# Substitutions in a minibinder against 2-amino-4-hydroxy-6-hydroxymethyldihydropteridine pyrophosphokinase

The target is 2-amino-4-hydroxy-6-hydroxymethyldihydropteridine pyrophosphokinase from Bacteroidota.

Target sequence: MNQSILVIGGNLGPREQHLQQAVSLIHAEAGPVRKASALYETAAWGKVEQPAYLNQALLIDTVLEAPALLEKLLEIEHRIGRIRREKWGARVIDIDIIFYNDAIIQTPTLKVPHPQMQHRRFVLVPIVEIAPDWVHPLLGRNMVELLEQTSDTLEVRKVQ

Starting binder sequence: MEKEFKEELKEAQNLLKEMEEEFEKGNKGISIQDVEMAQYMGFYLYHERKDLVREGASEEEMEELLKEIDFLLSEVEKLKEMVKNQ

This is the structural model for those sequences.
């Protein structure tokens, strides 16, 4: 049994419904969701006005190896309706693998830990809620320390 | 799909290059928001590569594209810090 931390998000259409669909499909097909953070809202950035993002962190148990987990998550994204409407535009759903056990995976199709996670508050804030003491295997710091060190200043607001 | 992806990657790289050149000239009109646009483009490309993975792009091609995206985002982070500190 393996442990993985995922972050899911989106800013196109009924965001909460899409996230709920993702959690349900992940639980049923990738493995049980043991912890889920609150939903967190951040402004979308860009010159073109876009709806705000909702993001959520998940801690799952899975019997899938990391490549199979990626394949399953890509399939789930597609089924919920991953579509490209405009260049640089809004997104229905993104499901990212942030951690998979303490593994360091650097293949052409999969990077674990996620290479941008330490730079984005919308990833770090929800993970700190559910796994504050989780240690990044390359950086050697836990999630609280990474959040303190990031240069990202975007507001991340818990949604009720 | 792949051709469009490479064109978008080039667009992001060109934007970053232009900002780096203007910063080196001492242009104080480059804002954090301008640099964050390039960051967004890099992040967007990183997520959009999933379509290429789904379509079975070769491992060699994916490795090359990911290297370029990682380099772009690394340089954006450096520029963001420099602009923030000016």
């Amino acid at each position: 049994m393996n442990q993985s931390i995922l972050v899911i998000g989106g800013n196109l259409g009924p965001r909460e419904q899409h996230l709920q669909q993702a959690v349900s499909l992940i639980h049923a097909e990738a493995g049980p969701v043991r912890k889920a953070s609150a939903l967190y809202e951040t402004a979308a950035w860009g010159k073109v006005e876009q709806p705000a993002y909702l993001n959520q962190a998940l801690l799952i148990d899975t019997v899938l190896e990391a490549p199979a987990l990626l394949e399953k998550l890509l399939e789930i994204e597609h089924r919920i309706g991953r579509i490209r409407r405009e260049k640089w535009g809004a997104r229905v759903i993104d499901i990212d693998i942030i951690f998979y056990n303490d593994a360091i995976i650097q293949t052409p199709t999969l990077k674990v830990p996620h290479p941008q996670m330490q730079h984005r508050r919308f990833v770090l804030v929800p993970i700190v809620e559910i796994a504050p003491d989780w240690v990044h295997p390359l950086l050697g710091r836990n999630m609280v320390e990474l959040l303190e060190q990031t240069s990202d200043t975007l507001e991340v607001r818990k949604v009720q | 799909m792949e051709k469009e992806f490479k064109e978008e990657l080039k667009e992001a790289q060109n934007l970053l290059k232009e900002m780096e050149e203007e910063f080196e000239k001492g242009n104080k009109g480059i804002s954090i928001q301008d640099v964050e646009m390039a960051q967004y483009m890099g992040f967007y490309l990183y997520h959009e590569r999933k379509d290429l993975v789904r379509e079975g792009a070769s491992e060699e091609e994916m490795e090359e594209l990911l290297k370029e995206i990682d380099f772009l985002l690394s340089e954006v982070e450096k520029l963001k810090e420099m602009v923030k500190n000016q």

All structures and outcomes here are computed predictions, untested by experiment.

## Binder helix 2 and its flanking helices

If the starting binder takes on Glu48Pro, Lys50Met and Glu63Gln, its engagement with the target is predicted to be impaired. Originally, Glu48 forms salt bridges with target Arg82, Arg84 and Arg91, Lys50 pairs with target Glu77 and Asp96, and Glu63 rests against target Pro108. The variant cannot be placed reliably, so its contacts are unknown. Lost charge pairs and a proline within helix 2 are plausible causes.

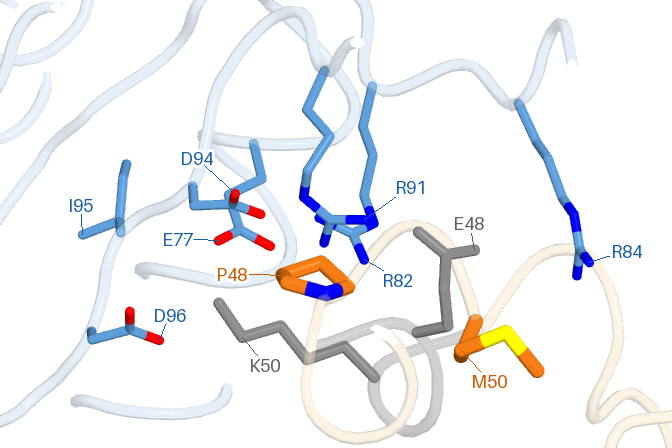
Glu48Pro and Lys50Met overlaid on the starting pose, with old side chains gray, new ones orange and target residues, including Glu77, Arg82 and Asp96, blue. Only one of the repeated predictions is pictured each time, with dashes for its possible hydrogen bonds; the description keeps to bonds found in a majority of the models.

Gln39Glu, compared with the starting design, produces tighter predicted binding and gives the current lead. Gln39 only grazes target Arg120, whereas Glu39 forms a salt bridge with it and lies against target Trp45. The two side chains are similar in size, so the added charge probably explains the gain.

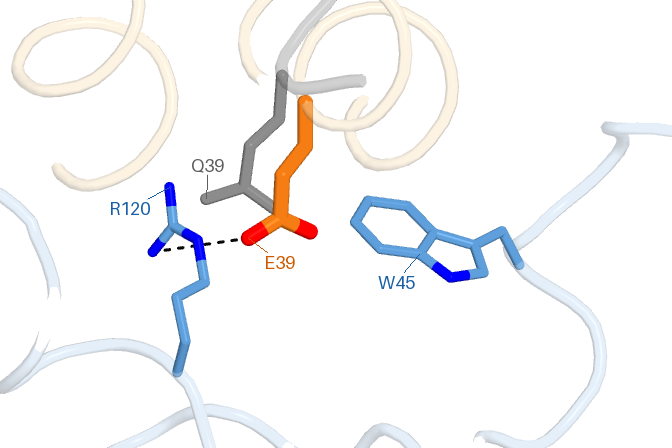
Gln39Glu beside target Trp45 and Arg120.

With Glu11Asp, Tyr44Phe and His47Leu, interaction with the target is predicted to be disfavoured, and the variant is dropped. Asp11 keeps the salt bridge to target Lys87 but loses contact with Trp88. Lacking a hydroxyl, Phe44 gives up a hydrogen bond to the target Trp88 backbone and shifts to target Trp45 and Tyr53. Leu47 cannot reproduce the histidine's hydrogen bonds to target Asp94 and Asp96. Any of these losses could contribute.

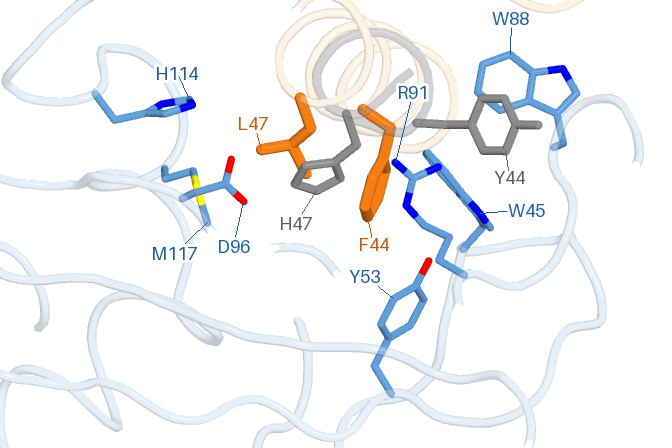
Tyr44Phe and His47Leu among target Trp45, Tyr53, Trp88 and Asp96.

Within the binder, Leu66Ile decreases predicted affinity and is not kept. Leu66, on helix 3, sits against target Thr109 and Lys111, while Ile66 only brushes target Pro108 and Lys111. Binder Met62 also loses contact with target Thr109. Branching closer to the backbone seems to fit this loop less well.

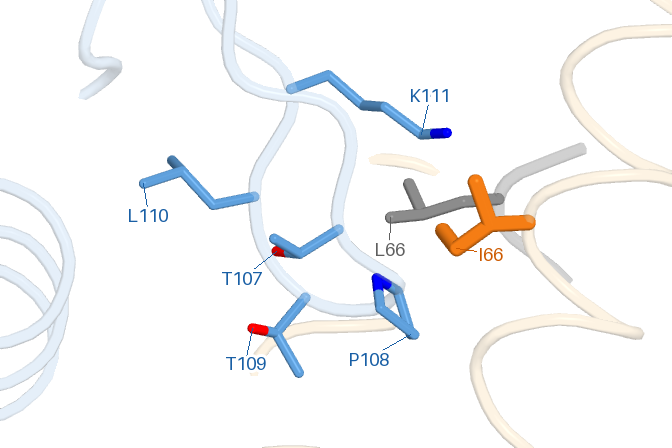
Leu66Ile beside target residues Thr107 to Lys111.

Carrying His47Gln, the binder is predicted to bind better than the current lead and replaces it. Gln47 still touches target Arg91 and Asp94 and keeps the hydrogen bond to Asp96, though not the one to Asp94. Elsewhere, binder Arg54 gains a hydrogen bond to target His78, while binder Tyr44 loses its bond to the target Trp88 backbone. These mixed changes do not clearly explain the gain.

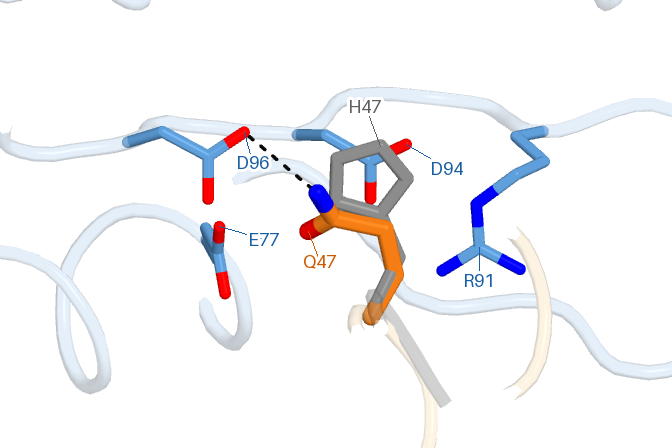
His47Gln with target Glu77, Arg91, Asp94 and Asp96.

## Around target Trp45, Trp88 and Arg120

When Met41Leu and Phe43Gln are introduced into the current lead, predicted binding declines, and neither is retained. Both methionine and leucine at position 41 contact target Trp88. Phe43 lies against target Trp45, Gln116 and Arg120, whereas Gln43 meets target Trp45 and Phe122. Binder Tyr40 also loses its packing against target Trp88. Altered packing along helix 2 may be responsible, but the two substitutions cannot be judged separately.

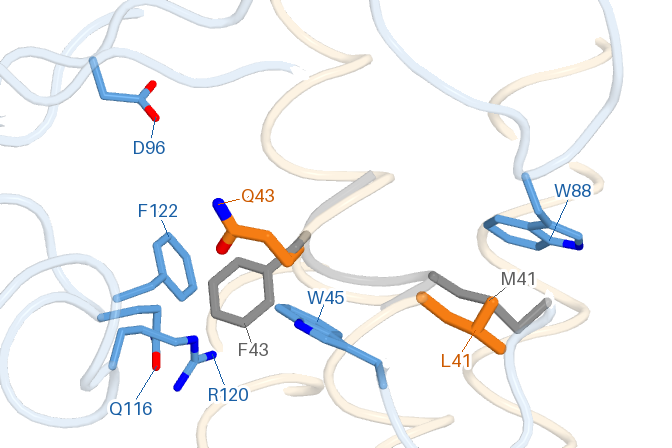
Phe43Gln and Met41Leu with target Trp45, Trp88, Arg120 and Phe122.

If the binder takes on Met19Leu, Tyr40Phe and Arg54Tyr, its engagement is expected to be enhanced, and all three are carried forward. Position 19 makes no persistent target contact before or after. Phe40 gives up hydrogen bonds to target Tyr53 and the Trp88 and Gly89 backbone, but stays against Trp45 and Trp88 and adds Val48. Tyr54 loses the arginine's hydrogen bond to target His78, while extending packing from Leu74 and His78 to Glu75. Broader packing at either site may outweigh the lost bonds.

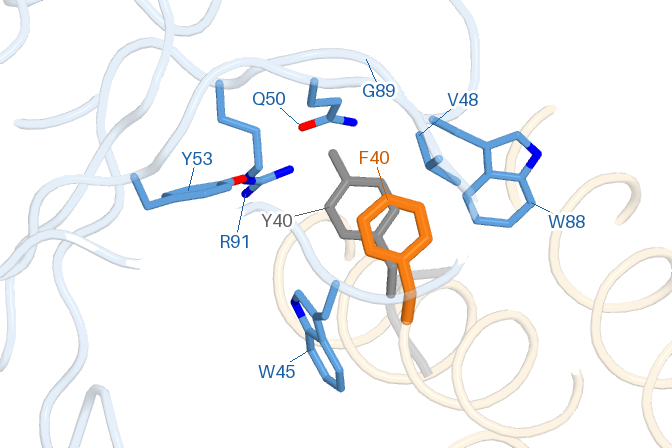
Tyr40Phe among target Trp45, Val48, Tyr53 and Trp88.

Met37Val, compared with the current lead, produces roughly equivalent predicted binding and is not adopted. Both side chains touch target Val48, suggesting that a smaller nonpolar group suffices. New contacts from binder Gln33 and Glu36 to target Gly46 bring no evident benefit.

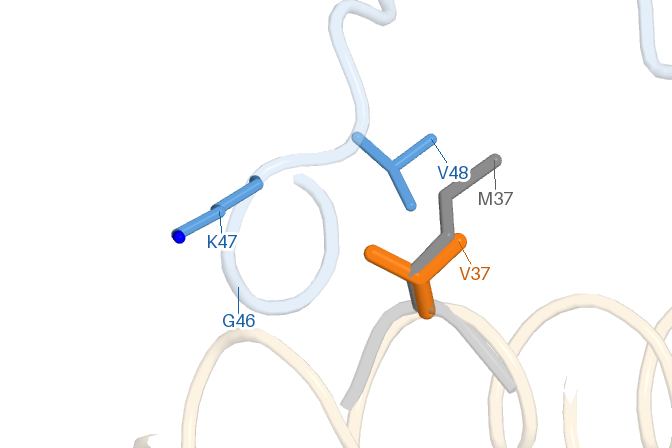
Met37Val beside target Gly46, Lys47 and Val48.

Under the Glu39Gln variant, modelled interaction with the target is disfavoured, so Glu39 stays. The neutral amide loses both the salt bridge to target Arg120 and the contact with Trp45. This reversal supports the inference that negative charge matters here.

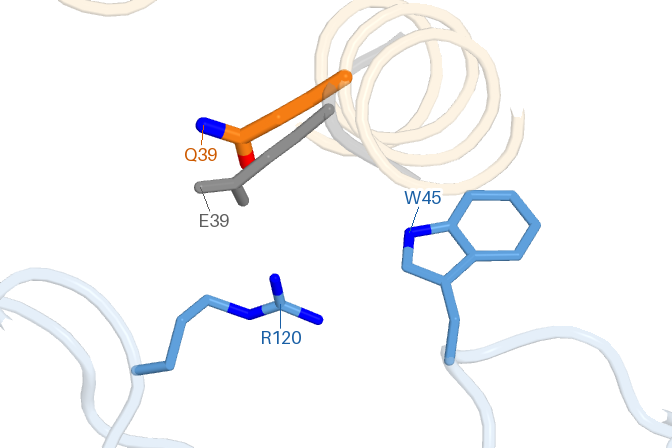
Glu39Gln beside target Trp45 and Arg120.

Within the binder, Phe43Asp increases computed affinity and joins the current lead. The ring's contacts, now with target Trp45, Gln116 and Phe122, give way to a salt bridge with Arg120. Binder Glu39 and Asp43, one helical turn apart, thus engage the same arginine. Since the earlier variant containing neutral Gln43 fares worse, charge is a likelier explanation than simple removal of the ring.

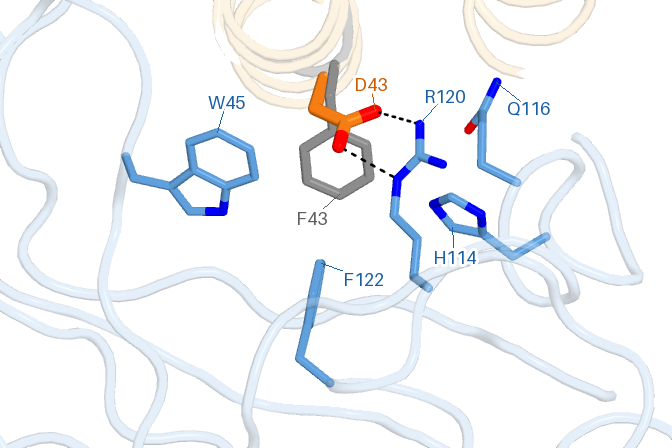
Phe43Asp among target Trp45, Gln116, Arg120 and Phe122.

## The target's basic loop and the loops facing binder helix 3

Carrying Asp51Glu, the binder is predicted to bind much like the current lead, which stays unchanged. Either acid forms a salt bridge with target Arg82, although the glutamate loses the accompanying packing. The extra length appears to offer nothing.

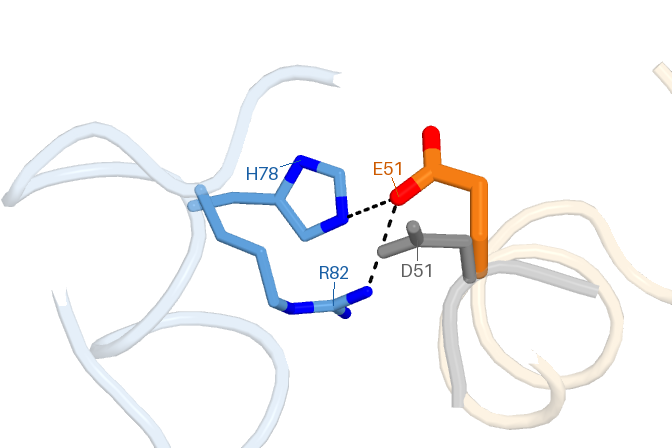
Asp51Glu near target His78 and Arg82.

When Glu8Asp and Asp70Ile are introduced into the current lead, predicted binding improves, and both are kept. On helix 1, Asp8 preserves the salt bridge to target Arg84 and the packing against Lys87 and Trp88, and adds a salt bridge to Lys87. On helix 3, Asp70 scarcely reaches target Lys111 and Pro115, whereas Ile70 settles against both. A proline ring and a lysine's aliphatic stem suit a nonpolar partner, but either substitution could supply the gain.

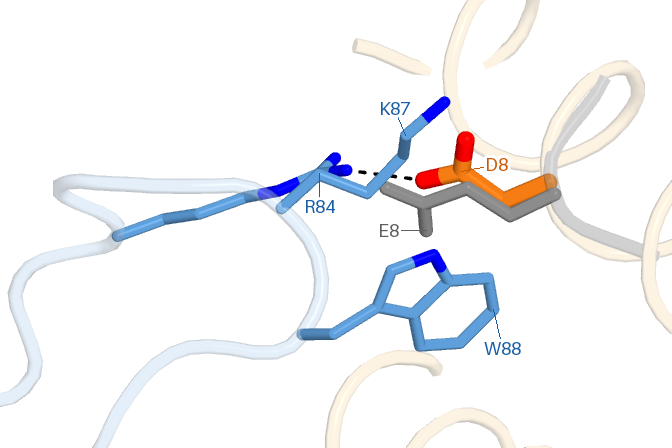
Glu8Asp with target Arg84, Lys87 and Trp88.

If the binder takes on Glu63Gly and Glu77Gln, its engagement is expected to be preserved, and neither is adopted. Gly63 largely gives up contact with target Pro108. Gln77 stays against target His119 but hydrogen-bonds to Ser151 instead of that histidine, apparently an even exchange.

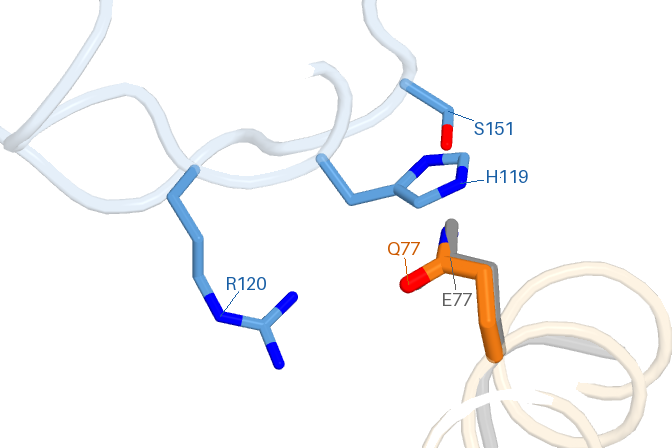
Glu77Gln near target His119, Arg120 and Ser151.

Ser58Asp, Glu63Gly and Leu73Ala together produce predicted binding about equivalent to that of the current lead, which is retained. Binder loop position 58 has no lasting target contact in either form. Gly63 again withdraws from target Pro108, while Ala73 touches target Gln116 as the leucine does. Bulk at positions 63 and 73 seems dispensable.

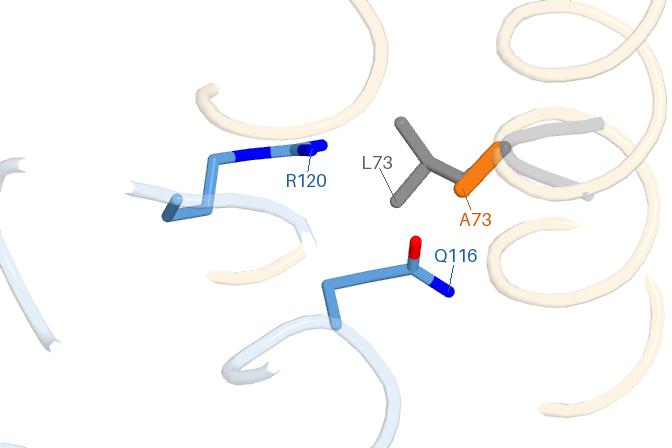
Leu73Ala near target Gln116 and Arg120.

Under the Ser74Asp variant, modelled interaction is essentially unaffected, and Ser74 stays. The aspartate turns a marginal contact with target Gln116 into a hydrogen bond, perhaps one that only repays the cost of displacing water.

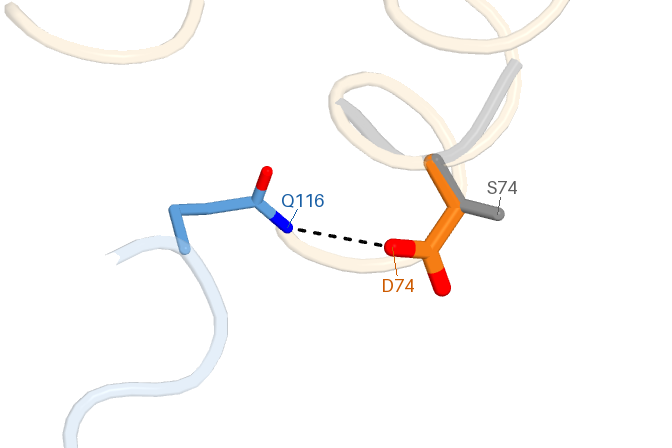
Ser74Asp beside target Gln116.

Within the binder, Glu59Lys does not appreciably alter predicted affinity and is not kept. Both residues lean on target Pro108, suggesting a contact indifferent to the sign of the charge.

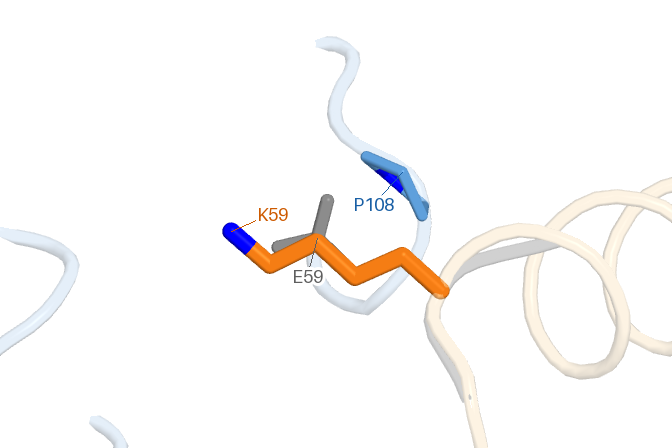
Glu59Lys beside target Pro108.

## The whole interface

The best design carries Glu8Asp, Met19Leu, Gln39Glu, Tyr40Phe, Phe43Asp, His47Gln, Arg54Tyr and Asp70Ile. It is predicted to bind far better than the starting design, and its interface is modelled with confidence.

Final binder sequence: MEKEFKEDLKEAQNLLKELEEEFEKGNKGISIQDVEMAEFMGDYLYQERKDLVYEGASEEEMEELLKEIIFLLSEVEKLKEMVKNQ

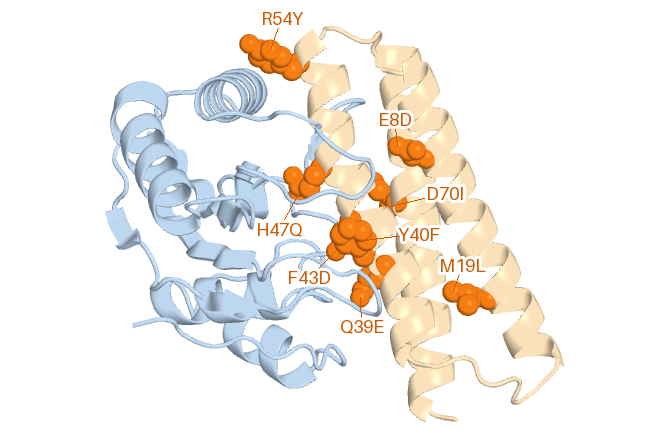
The final complex, with the target pale blue, the binder pale orange and side chains that differ from the start as orange spheres.

The predictions most clearly favour acids at binder positions 39 and 43 facing target Arg120, glutamine at 47 beside target Asp94 and Asp96, and leucine at 66 against target Thr109 and Lys111. Single substitutions support each choice.

The favoured design also meets the target's basic loop, Arg82 to Arg91, with acids at binder positions 8, 11, 48 and 51, and pairs binder Lys50 with target Glu77 and Asp96. Binder Phe40 and Tyr44 lie against target Trp88, binder Tyr54 covers target Leu74 and His78, and binder Ile70 meets target Pro115. These roles rest mainly on modelled contacts and combined substitutions, so they are less certain. Binder positions 37, 58, 59, 63, 73, 74 and 77 tolerate the replacements tried.

The predictions argue against glutamine at 39 and isoleucine at 66. More tentatively, they disfavour proline within helix 2, removal of the charges at 48 and 50, and side chains unable to hydrogen-bond at 44 and 47.